# Designing a minibinder against an IDEAL domain-containing protein from Bacillales, mutation by mutation

Target (IDEAL domain-containing protein, possibly one domain of it): MSELYIAIEQFEHQIDCFCPDSDHVNILHFQKGDLIEVTPDRKYTFLGWYALVVINGQQACYMAIEDIERYFMGECISSQLDIDLKINYLQYKIDQDLEAGDKDSFAENSRKLSETCSLKKELEYYIAKAI

Starting binder (a 94-residue minibinder): NRLAALKTQSLARLFMVPALEGAVPRAEAVAEDDDGPDAEERRRRRRELREEAEELAERFEGMDPSTPREEVEELARRAIRVSSEMRELVRAQQ

Predicted complex (target, then binder):
Amino acid sequence: MSELYIAIEQFEHQIDCFCPDSDHVNILHFQKGDLIEVTPDRKYTFLGWYALVVINGQQACYMAIEDIERYFMGECISSQLDIDLKINYLQYKIDQDLEAGDKDSFAENSRKLSETCSLKKELEYYIAKAI
Amino acid sequence: NRLAALKTQSLARLFMVPALEGAVPRAEAVAEDDDGPDAEERRRRRRELREEAEELAERFEGMDPSTPREEVEELARRAIRVSSEMRELVRAQQ
């Protein structure tokens, strides 16, 4: 079963080339909102385990499991559950900001909530299209 | 994938324990002042949610890297629901 992630920051991924005549397009540029589907397809190589990932439902490449884990732990990509946790946390913080009358914190947390909700909508749209 | 499960567990602790700890005391303070219609039903629901929040907090504290991913995800979803319902109960009185 595939696992779906969304890019929450800009980052670059260098595509590992196993073939010397691959084109010099060897860097992927990810933007916030890019959808990354980690399929169950695995390939073992001399560089380790790779997973077949599908980007925005259009482009596929093999990505090292270590790279996927690094992007996840480095907060470059997020799961839907992590997005839901962040939304819930931000709603709690906004309630606290209102009670305290902290206008600056309220504005910052409201901005973060709006951005995170936009990312959740992109995830939901992708899931609905896949059905 | 094990690292993905550990990050979800870490994020659940980071985001949900403060929310659960803050939401429970606020809901109880609101319940003390609530004398409107259906106040007894709201107090009963708050007690139920408090008990579930305390259970969840203990289970989050008991998690380690060997905890199955499905269990971590289910606990996180339950915590989100409890936090959201507590927030709604507080807003309904206001």

The structures and outcomes below all come from computation, not from laboratory measurement, so whether any of these designs really binds is unknown.

The site is mostly helical. One stretch of the target offers Glu69, Phe72 and Met73, with Glu75 in a loop just after. A longer stretch runs from Gln80 to Glu99 and mixes greasy or aromatic residues (Leu81, Leu85, Tyr89, Tyr92) with acidic ones (Asp82, Asp84, Asp95, Glu99). Glu3, on a strand, sits at the edge.

The binder meets this surface with its first and third helices. In the starting model, helix 1 places Leu3, Ala4, Lys7, Leu11, Phe15, Met16 and Ala19 along the target, and helix 3 adds Glu73, Ala76, Ile80, Ser83 and Arg87. Arg26 and Arg69 form salt bridges with the target's Glu99 and Glu3.

Each trial mutates the binder only and is compared with the working design, meaning the best so far. A mutation is carried forward only if its trial ranks higher.

## Trial 1: F15L, A79G, S84Q

Phe15, on helix 1, packs against the target's Leu85 and Tyr89. On helix 3, Ala79 has no steady contact with the target, and Ser84 only grazes Asn88.

The trial ranks higher in predicted affinity, and all three mutations enter the working design. Leu15 keeps Leu85 and Tyr89 and adds Lys86, while positions 79 and 84 contact the target no more than before. A compact aliphatic side chain may suit this patch better than an aromatic ring, but the three changes came together, so none can take the credit.

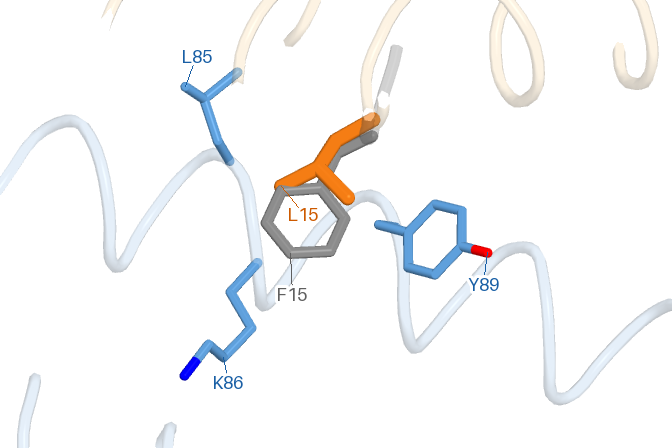
Close-up of F15L, with the old side chain in gray, the new one in orange and the target's Leu85, Lys86 and Tyr89 in blue. Here and below, any dashes link polar atoms that lie close in one sampled model; a bond that most other predictions lack is treated as absent in the text.

## Trial 2: D33V

Asp33 is in helix 1 but has no steady contact with the target. The mutation swaps a negative charge for a small hydrophobic side chain.

The calculation sees no real difference, so Asp33 stays. Val33 does not reach the target either, which probably explains the flat result.

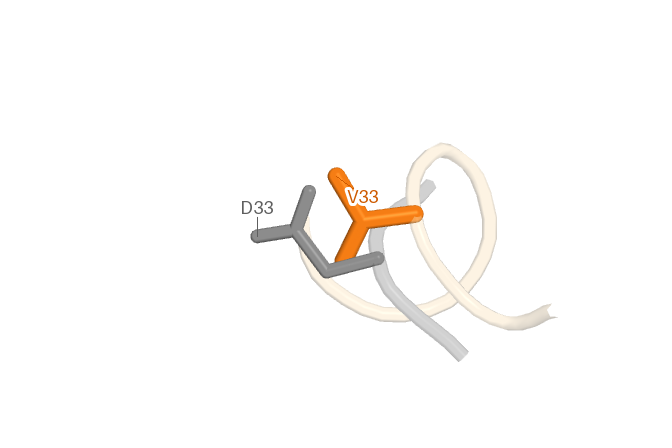
Close-up of D33V, where no target residue is close enough to be drawn.

## Trial 3: L3F, A12Y, S83L

Three contact regions change at once. Leu3 packs against the target's Glu69, Ala12 lies at the fringe of Leu85, and Ser83 on helix 3 hydrogen-bonds to Asn88.

This one comes out behind in the prediction, and the working design is unchanged. Phe3 actually gains a contact, touching Met73 as well as Glu69. Tyr12 gets no more from Leu85 than alanine did, and Leu83 gives up the hydrogen bond to Asn88. Losing that polar partner is a plausible cause, since leucine cannot replace it, but the trial doesn't separate the three mutations.

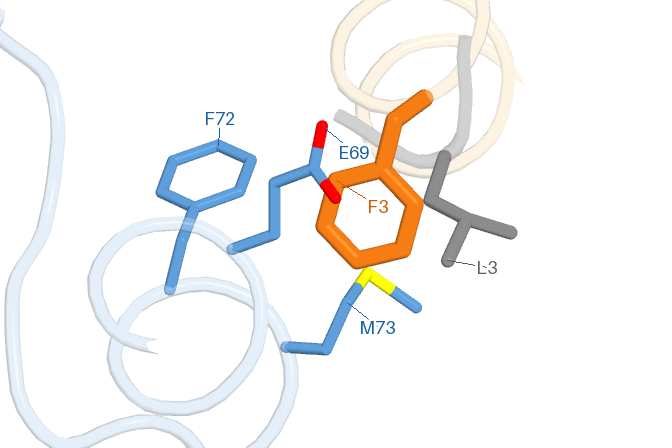
Close-up of L3F, with the target's Glu69, Phe72 and Met73.

## Trial 4: N1K, K7Y

Asn1, in the loop before helix 1, is at the margin of the target's Glu69. Lys7 is far busier: it hydrogen-bonds to the backbone of Phe72, packs against Phe72 and Met73, and forms a salt bridge with Glu75.

Predicted affinity stays about level, so neither mutation is kept. Lys1 makes a backbone hydrogen bond to Glu69 but brings its positive charge near the target's Arg42. Tyr7 still packs against Phe72 and trades the salt bridge for a hydrogen bond to Glu75. Tyrosine can offer both ring and hydroxyl, which may be why the exchange roughly balances.

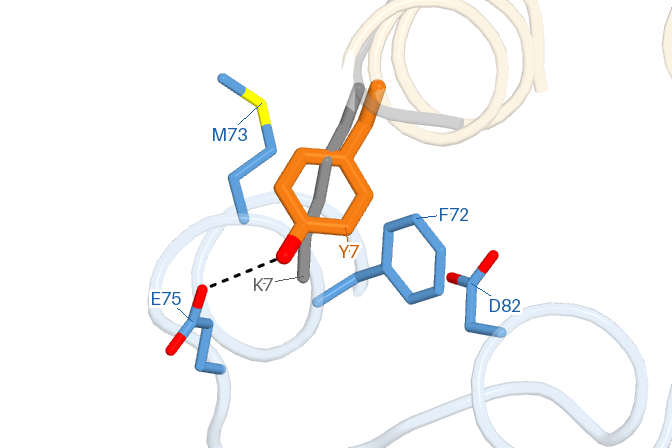
Close-up of K7Y, with the target's Phe72, Met73, Glu75 and Asp82.

## Trial 5: I80L, R87H

Both positions are on helix 3. Ile80 packs against the target's Asp84 and Leu85. Arg87 hydrogen-bonds to Asn88 and Gln91 and lies against Gln91.

The modelled interaction is neither stronger nor weaker, and the working design stands. Leu80 keeps both contacts and adds Asn88, as might be expected from a side chain of the same size and greasiness. His87 drops its hydrogen bonds and is left near the edge of Asp95. Either both changes matter little or they offset each other.

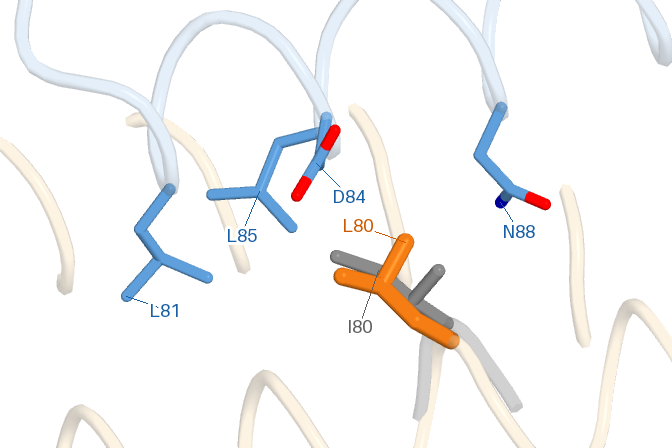
Close-up of I80L, with the target's Leu81, Asp84, Leu85 and Asn88.

## Trial 6: A12I

This single mutation returns to position 12 on helix 1, where Ala12 just reaches the target's Leu85.

The calculation favors it, and Ile12 joins the working design. Oddly, Ile12 shows no steady target contact of its own in this model. Instead, the binder's Leu11 and Ala76 now pack against Leu85. Extra hydrophobic bulk near Leu85 may help indirectly, though the contacts don't settle it.

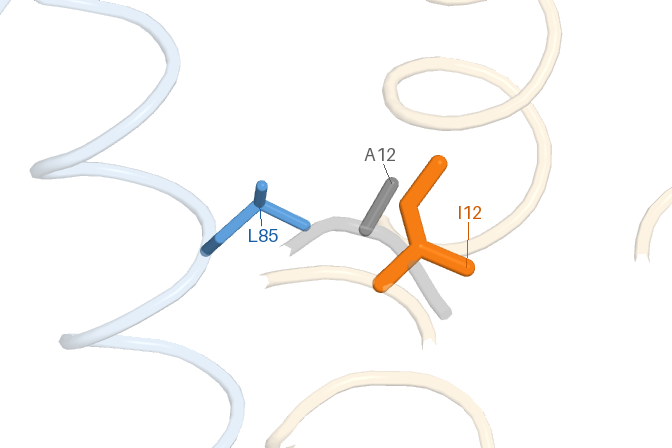
Close-up of A12I, with the target's Leu85.

## Trial 7: L11N, L14K

Leu11 packs against the target's Asp82 and Leu85, so it faces both an acid and a greasy residue. Leu14, also on helix 1, merely brushes Tyr89. Both leucines become polar.

The pair comes out ahead in the prediction, and both mutations are carried forward. Asn11 gives up Leu85 but hydrogen-bonds to Asp82, while Lys14 stays at the fringe of Tyr89. Nearby, Lys7 loses its hydrogen bond to the Phe72 backbone and a salt bridge with Asp82, but now packs against Glu75. A polar side chain is a natural match for Asp82, though the two mutations weren't tested apart.

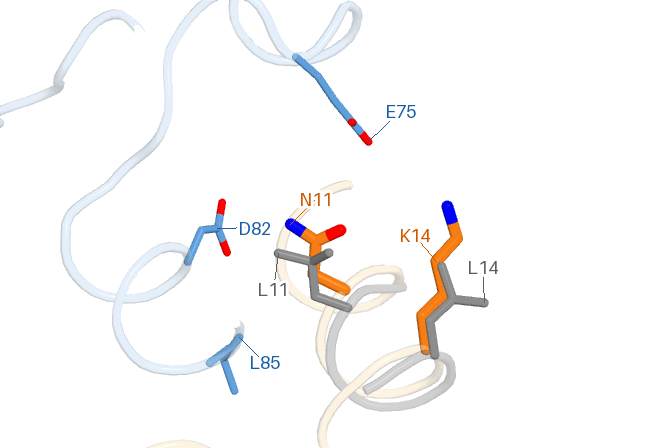
Close-up of L11N and L14K, with the target's Glu75, Asp82 and Leu85.

## Trial 8: L3N, L15N, R87T

Leu3 packs against the target's Glu69, Leu15 against Leu85 and Tyr89, and Arg87 holds its hydrogen bonds to Asn88 and Gln91. All three get shorter or more polar replacements.

Predicted affinity is far lower, and the working design stays put. Asn3 slips to the edge of Met73, and Thr87 to the edge of Asp95. Asn15 still touches Leu85 and Tyr89, but a polar amide is a poorer partner for that greasy surface, which may be part of the cost. How the drop divides among the three is unclear.

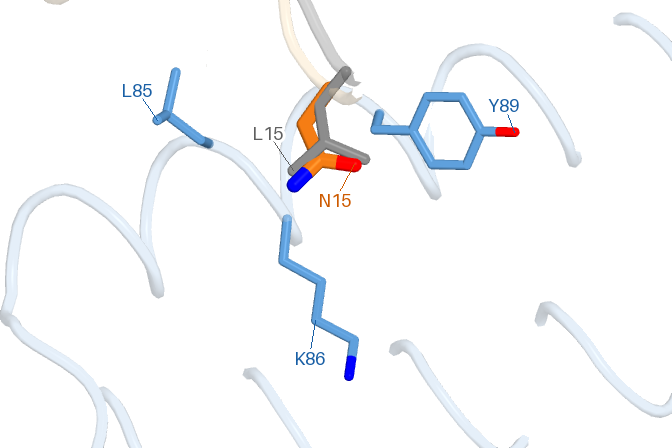
Close-up of L15N, with the target's Leu85, Lys86 and Tyr89.

## Trial 9: M16L

Met16, on helix 1, packs against the target's Leu85. Leucine is also hydrophobic, but shorter and branched.

The modelled interaction gets stronger, and Leu16 enters the working design. The listed contact is the same as before, with Leu85, so the contacts don't explain the gain. A stiffer side chain may simply settle better here. As the only change, it does earn the credit.

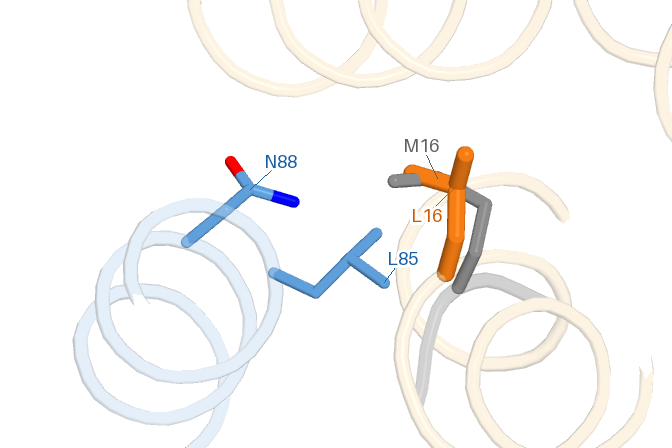
Close-up of M16L, with the target's Leu85 and Asn88.

## Trial 10: I80H

Ile80 now packs against the target's Asp84, Leu85 and Asn88. Histidine replaces this aliphatic side chain with a polar ring.

The trial ranks far lower, so Ile80 remains. His80 keeps Asp84 and Asn88 but loses Leu85, and the binder's Ala4 and Ile12 also lose their packing against Phe72 and Leu85. New polar contacts elsewhere, including a hydrogen bond from Gln84 to Asn88, don't make up for it. The likely problem is the missing hydrophobic contact with Leu85.

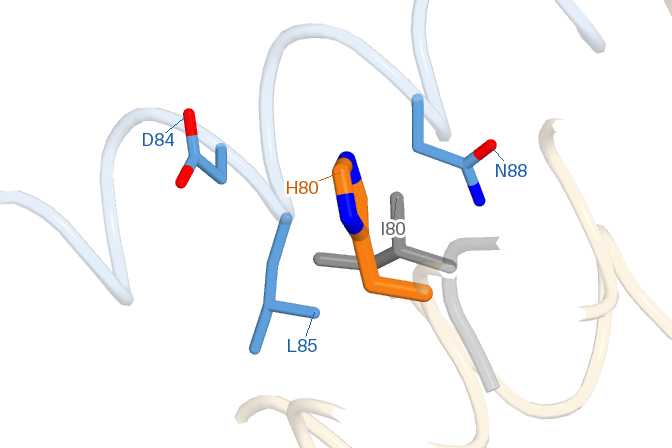
Close-up of I80H, with the target's Asp84, Leu85 and Asn88.

## Trial 11: L16Q

Leu16 packs against the target's Leu85, with Asn88 close by. Glutamine is similar in length to methionine but polar.

It is disfavored by the calculation and not kept. Gln16 still touches Leu85 and even gains a hydrogen bond to Asn88. Meanwhile, Ile12 loses its packing against Leu85, and Arg77 its salt bridge with Asp84. The new hydrogen bond seems not to repay the loss of hydrophobic character beside Leu85.

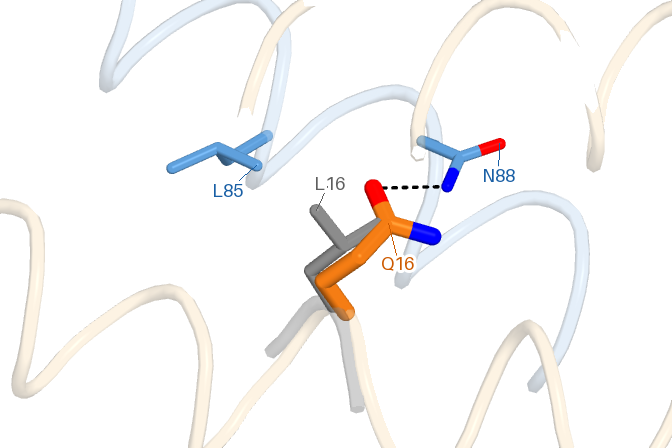
Close-up of L16Q, with the target's Leu85 and Asn88.

## Trial 12: A19F

Ala19, further along helix 1, packs against the target's Tyr92. Phenylalanine offers a much larger surface to the same aromatic residue.

Even so, predicted affinity is lower, and Ala19 stays. Phe19 still packs against Tyr92, and Arg87 swaps its hydrogen bond to Asn88 for a salt bridge with Asp95. Nothing in these contacts clearly accounts for the drop; the ring may be too large for the space.

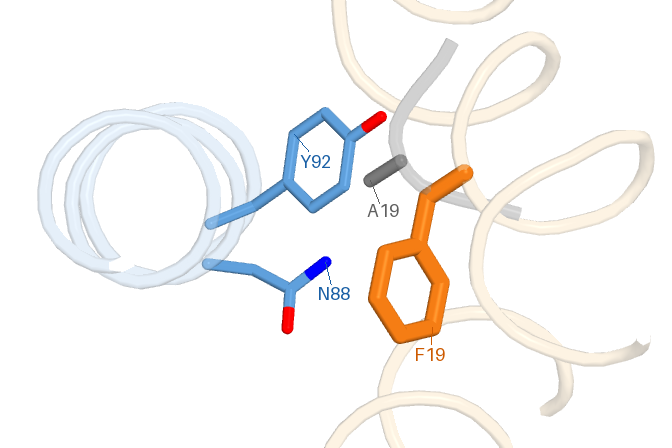
Close-up of A19F, with the target's Asn88 and Tyr92.

## Trial 13: A4M, R87T

Ala4 packs against the target's Phe72 near the start of helix 1. Arg87 again holds Asn88 and Gln91.

The prediction barely moves, so neither mutation is adopted. Met4 reaches more of the target, touching Tyr5, Glu69 and Phe72, while Thr87 is left at the edge of Asp95. The longer hydrophobic side chain may be offsetting the lost arginine contacts, or neither may count for much.

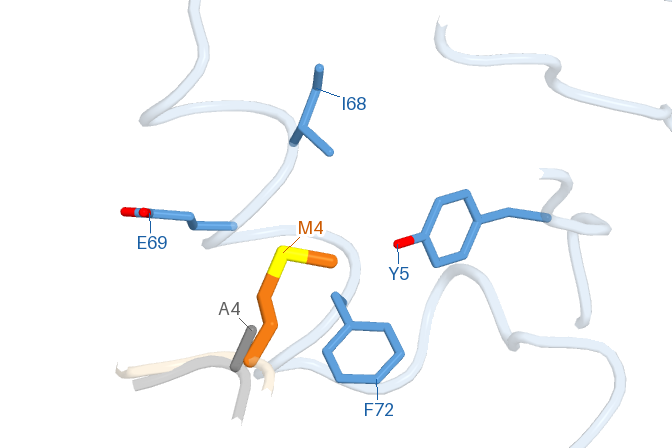
Close-up of A4M, with the target's Tyr5, Ile68, Glu69 and Phe72.

## Trial 14: L15F

Leu15 packs against the target's Leu85, Lys86 and Tyr89. This mutation alone restores the starting design's phenylalanine, with the other accepted changes in place.

The trial ranks lower, and Leu15 is retained. Phe15 keeps only Tyr89, and Ile12 loses Leu85 too. The bulkier, flat ring appears to fit less well beside Leu85 in this context.

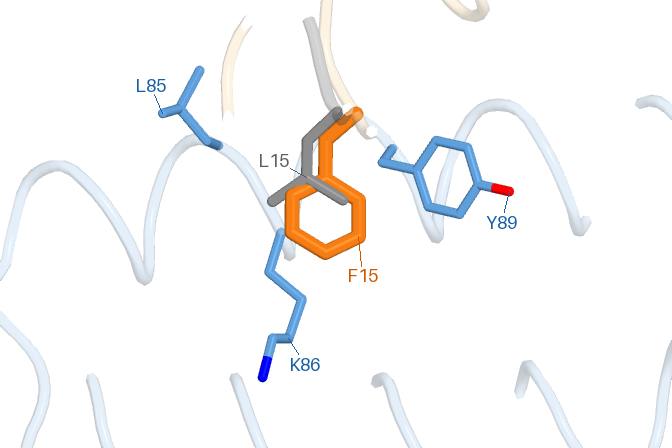
Close-up of L15F, with the target's Leu85, Lys86 and Tyr89.

## Trial 15: L15M, A19M, R26P

Leu15 covers Leu85, Lys86 and Tyr89 of the target, Ala19 meets Tyr92, and Arg26 forms a salt bridge with Glu99. The first two become methionine, and the arginine becomes proline.

The combination comes out behind, so none of it is kept. Met15 holds all three contacts, and Met19 adds Asn88 and Tyr89 to Tyr92. Pro26 touches nothing steadily. Losing a positive charge opposite Glu99 is a reasonable suspect, but the methionines can't be cleared.

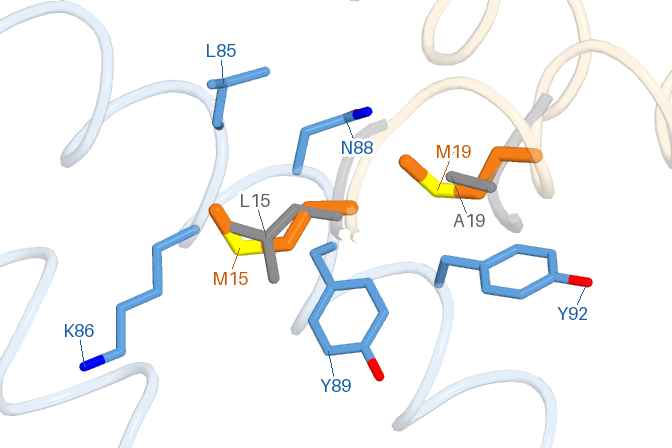
Close-up of L15M and A19M, with the target's Leu85, Lys86, Asn88, Tyr89 and Tyr92.

## Trial 16: N11L, L15F

Asn11 hydrogen-bonds to the target's Asp82, and Leu15 packs against Leu85, Lys86 and Tyr89. Both return to their starting residues.

The modelled interaction gets weaker, and the working design holds. Leu11 packs against Asp82 and Leu85 but has no hydrogen bond to offer the acid. Phe15 keeps all three of its neighbors this time. Since L15F also ranks lower by itself, the share due to position 11 stays open.

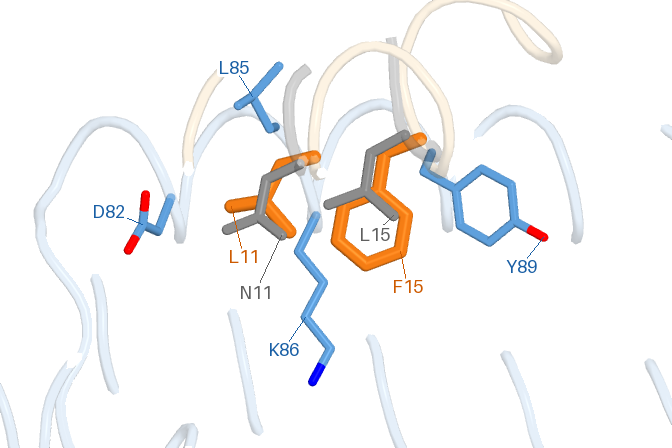
Close-up of L15F and N11L, with the target's Asp82, Leu85, Lys86 and Tyr89.

## Trial 17: I80W, Q84R

Ile80 packs against the target's Asp84, Leu85 and Asn88, while Gln84 skims Asn88 and Gln91. Tryptophan brings a large aromatic ring, and arginine a positive charge.

The calculation strongly disfavors the pair, and both are dropped. Trp80 keeps Asp84 and Asn88 but loses Leu85, and Arg84 still does little more than skim Asn88. Tryptophan is hydrophobic, so its size is the likelier trouble, though Q84R came along with it.

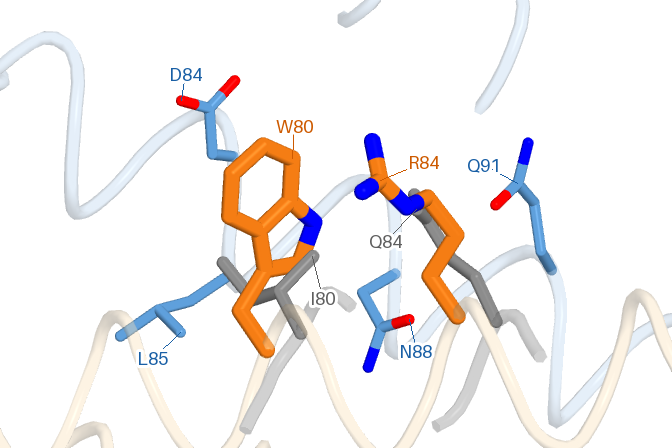
Close-up of I80W and Q84R, with the target's Asp84, Leu85, Asn88 and Gln91.

## The final design

The best design overall is the one reached with M16L. It carries F15L, A79G, S84Q, A12I, L11N, L14K and M16L, and its predicted affinity ranks far higher than the starting design's.

Final binder: NRLAALKTQSNIRKLLVPALEGAVPRAEAVAEDDDGPDAEERRRRRRELREEAEELAERFEGMDPSTPREEVEELARRGIRVSQEMRELVRAQQ

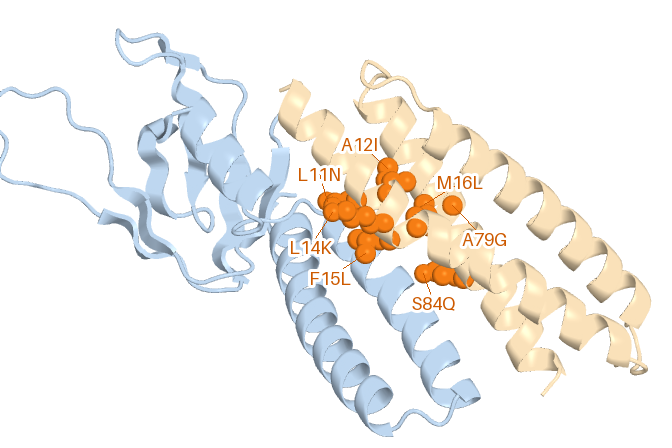
The whole final complex, with the target in pale blue, the binder in pale orange and the side chains that differ from the start as orange spheres.

## What this target wants from a binder

The predictions favor a compact aliphatic core around the target's Leu85. Position 80 is the most sensitive spot tested: isoleucine serves well, and leucine looks tolerable, though it was tried only alongside R87H. Histidine is heavily penalized, as is tryptophan in its pairing with Q84R. Position 16 prefers leucine to methionine or glutamine, so a hydrogen bond to Asn88 is no substitute for greasy packing there. Position 15 favors leucine over phenylalanine; methionine and asparagine appeared only in losing combinations. At position 12, isoleucine beats alanine.

Near Tyr92, position 19 should stay small: phenylalanine loses on its own, and methionine does in company.

Around the rim, polar and positive side chains suit the target's acids. Asn11 opposite Asp82 is promising but was never isolated. Arg26 facing Glu99 and Arg69 facing Glu3 make sensible charge pairs, although Arg26 was tested only within a group and Arg69 not at all. Ser83, which hydrogen-bonds to Asn88, is worth keeping on similar, unproven grounds.

Other positions seem more forgiving. Changes at 4, 7 and 87 appear in trials with level outcomes, always with a partner mutation, and position 33 makes no contact to improve.

What to avoid, then, is bulky rings at 15, 19 and 80, and polar groups facing Leu85. A longer list of contacts is not a reliable guide either: several mutations here gain contacts and still rank lower.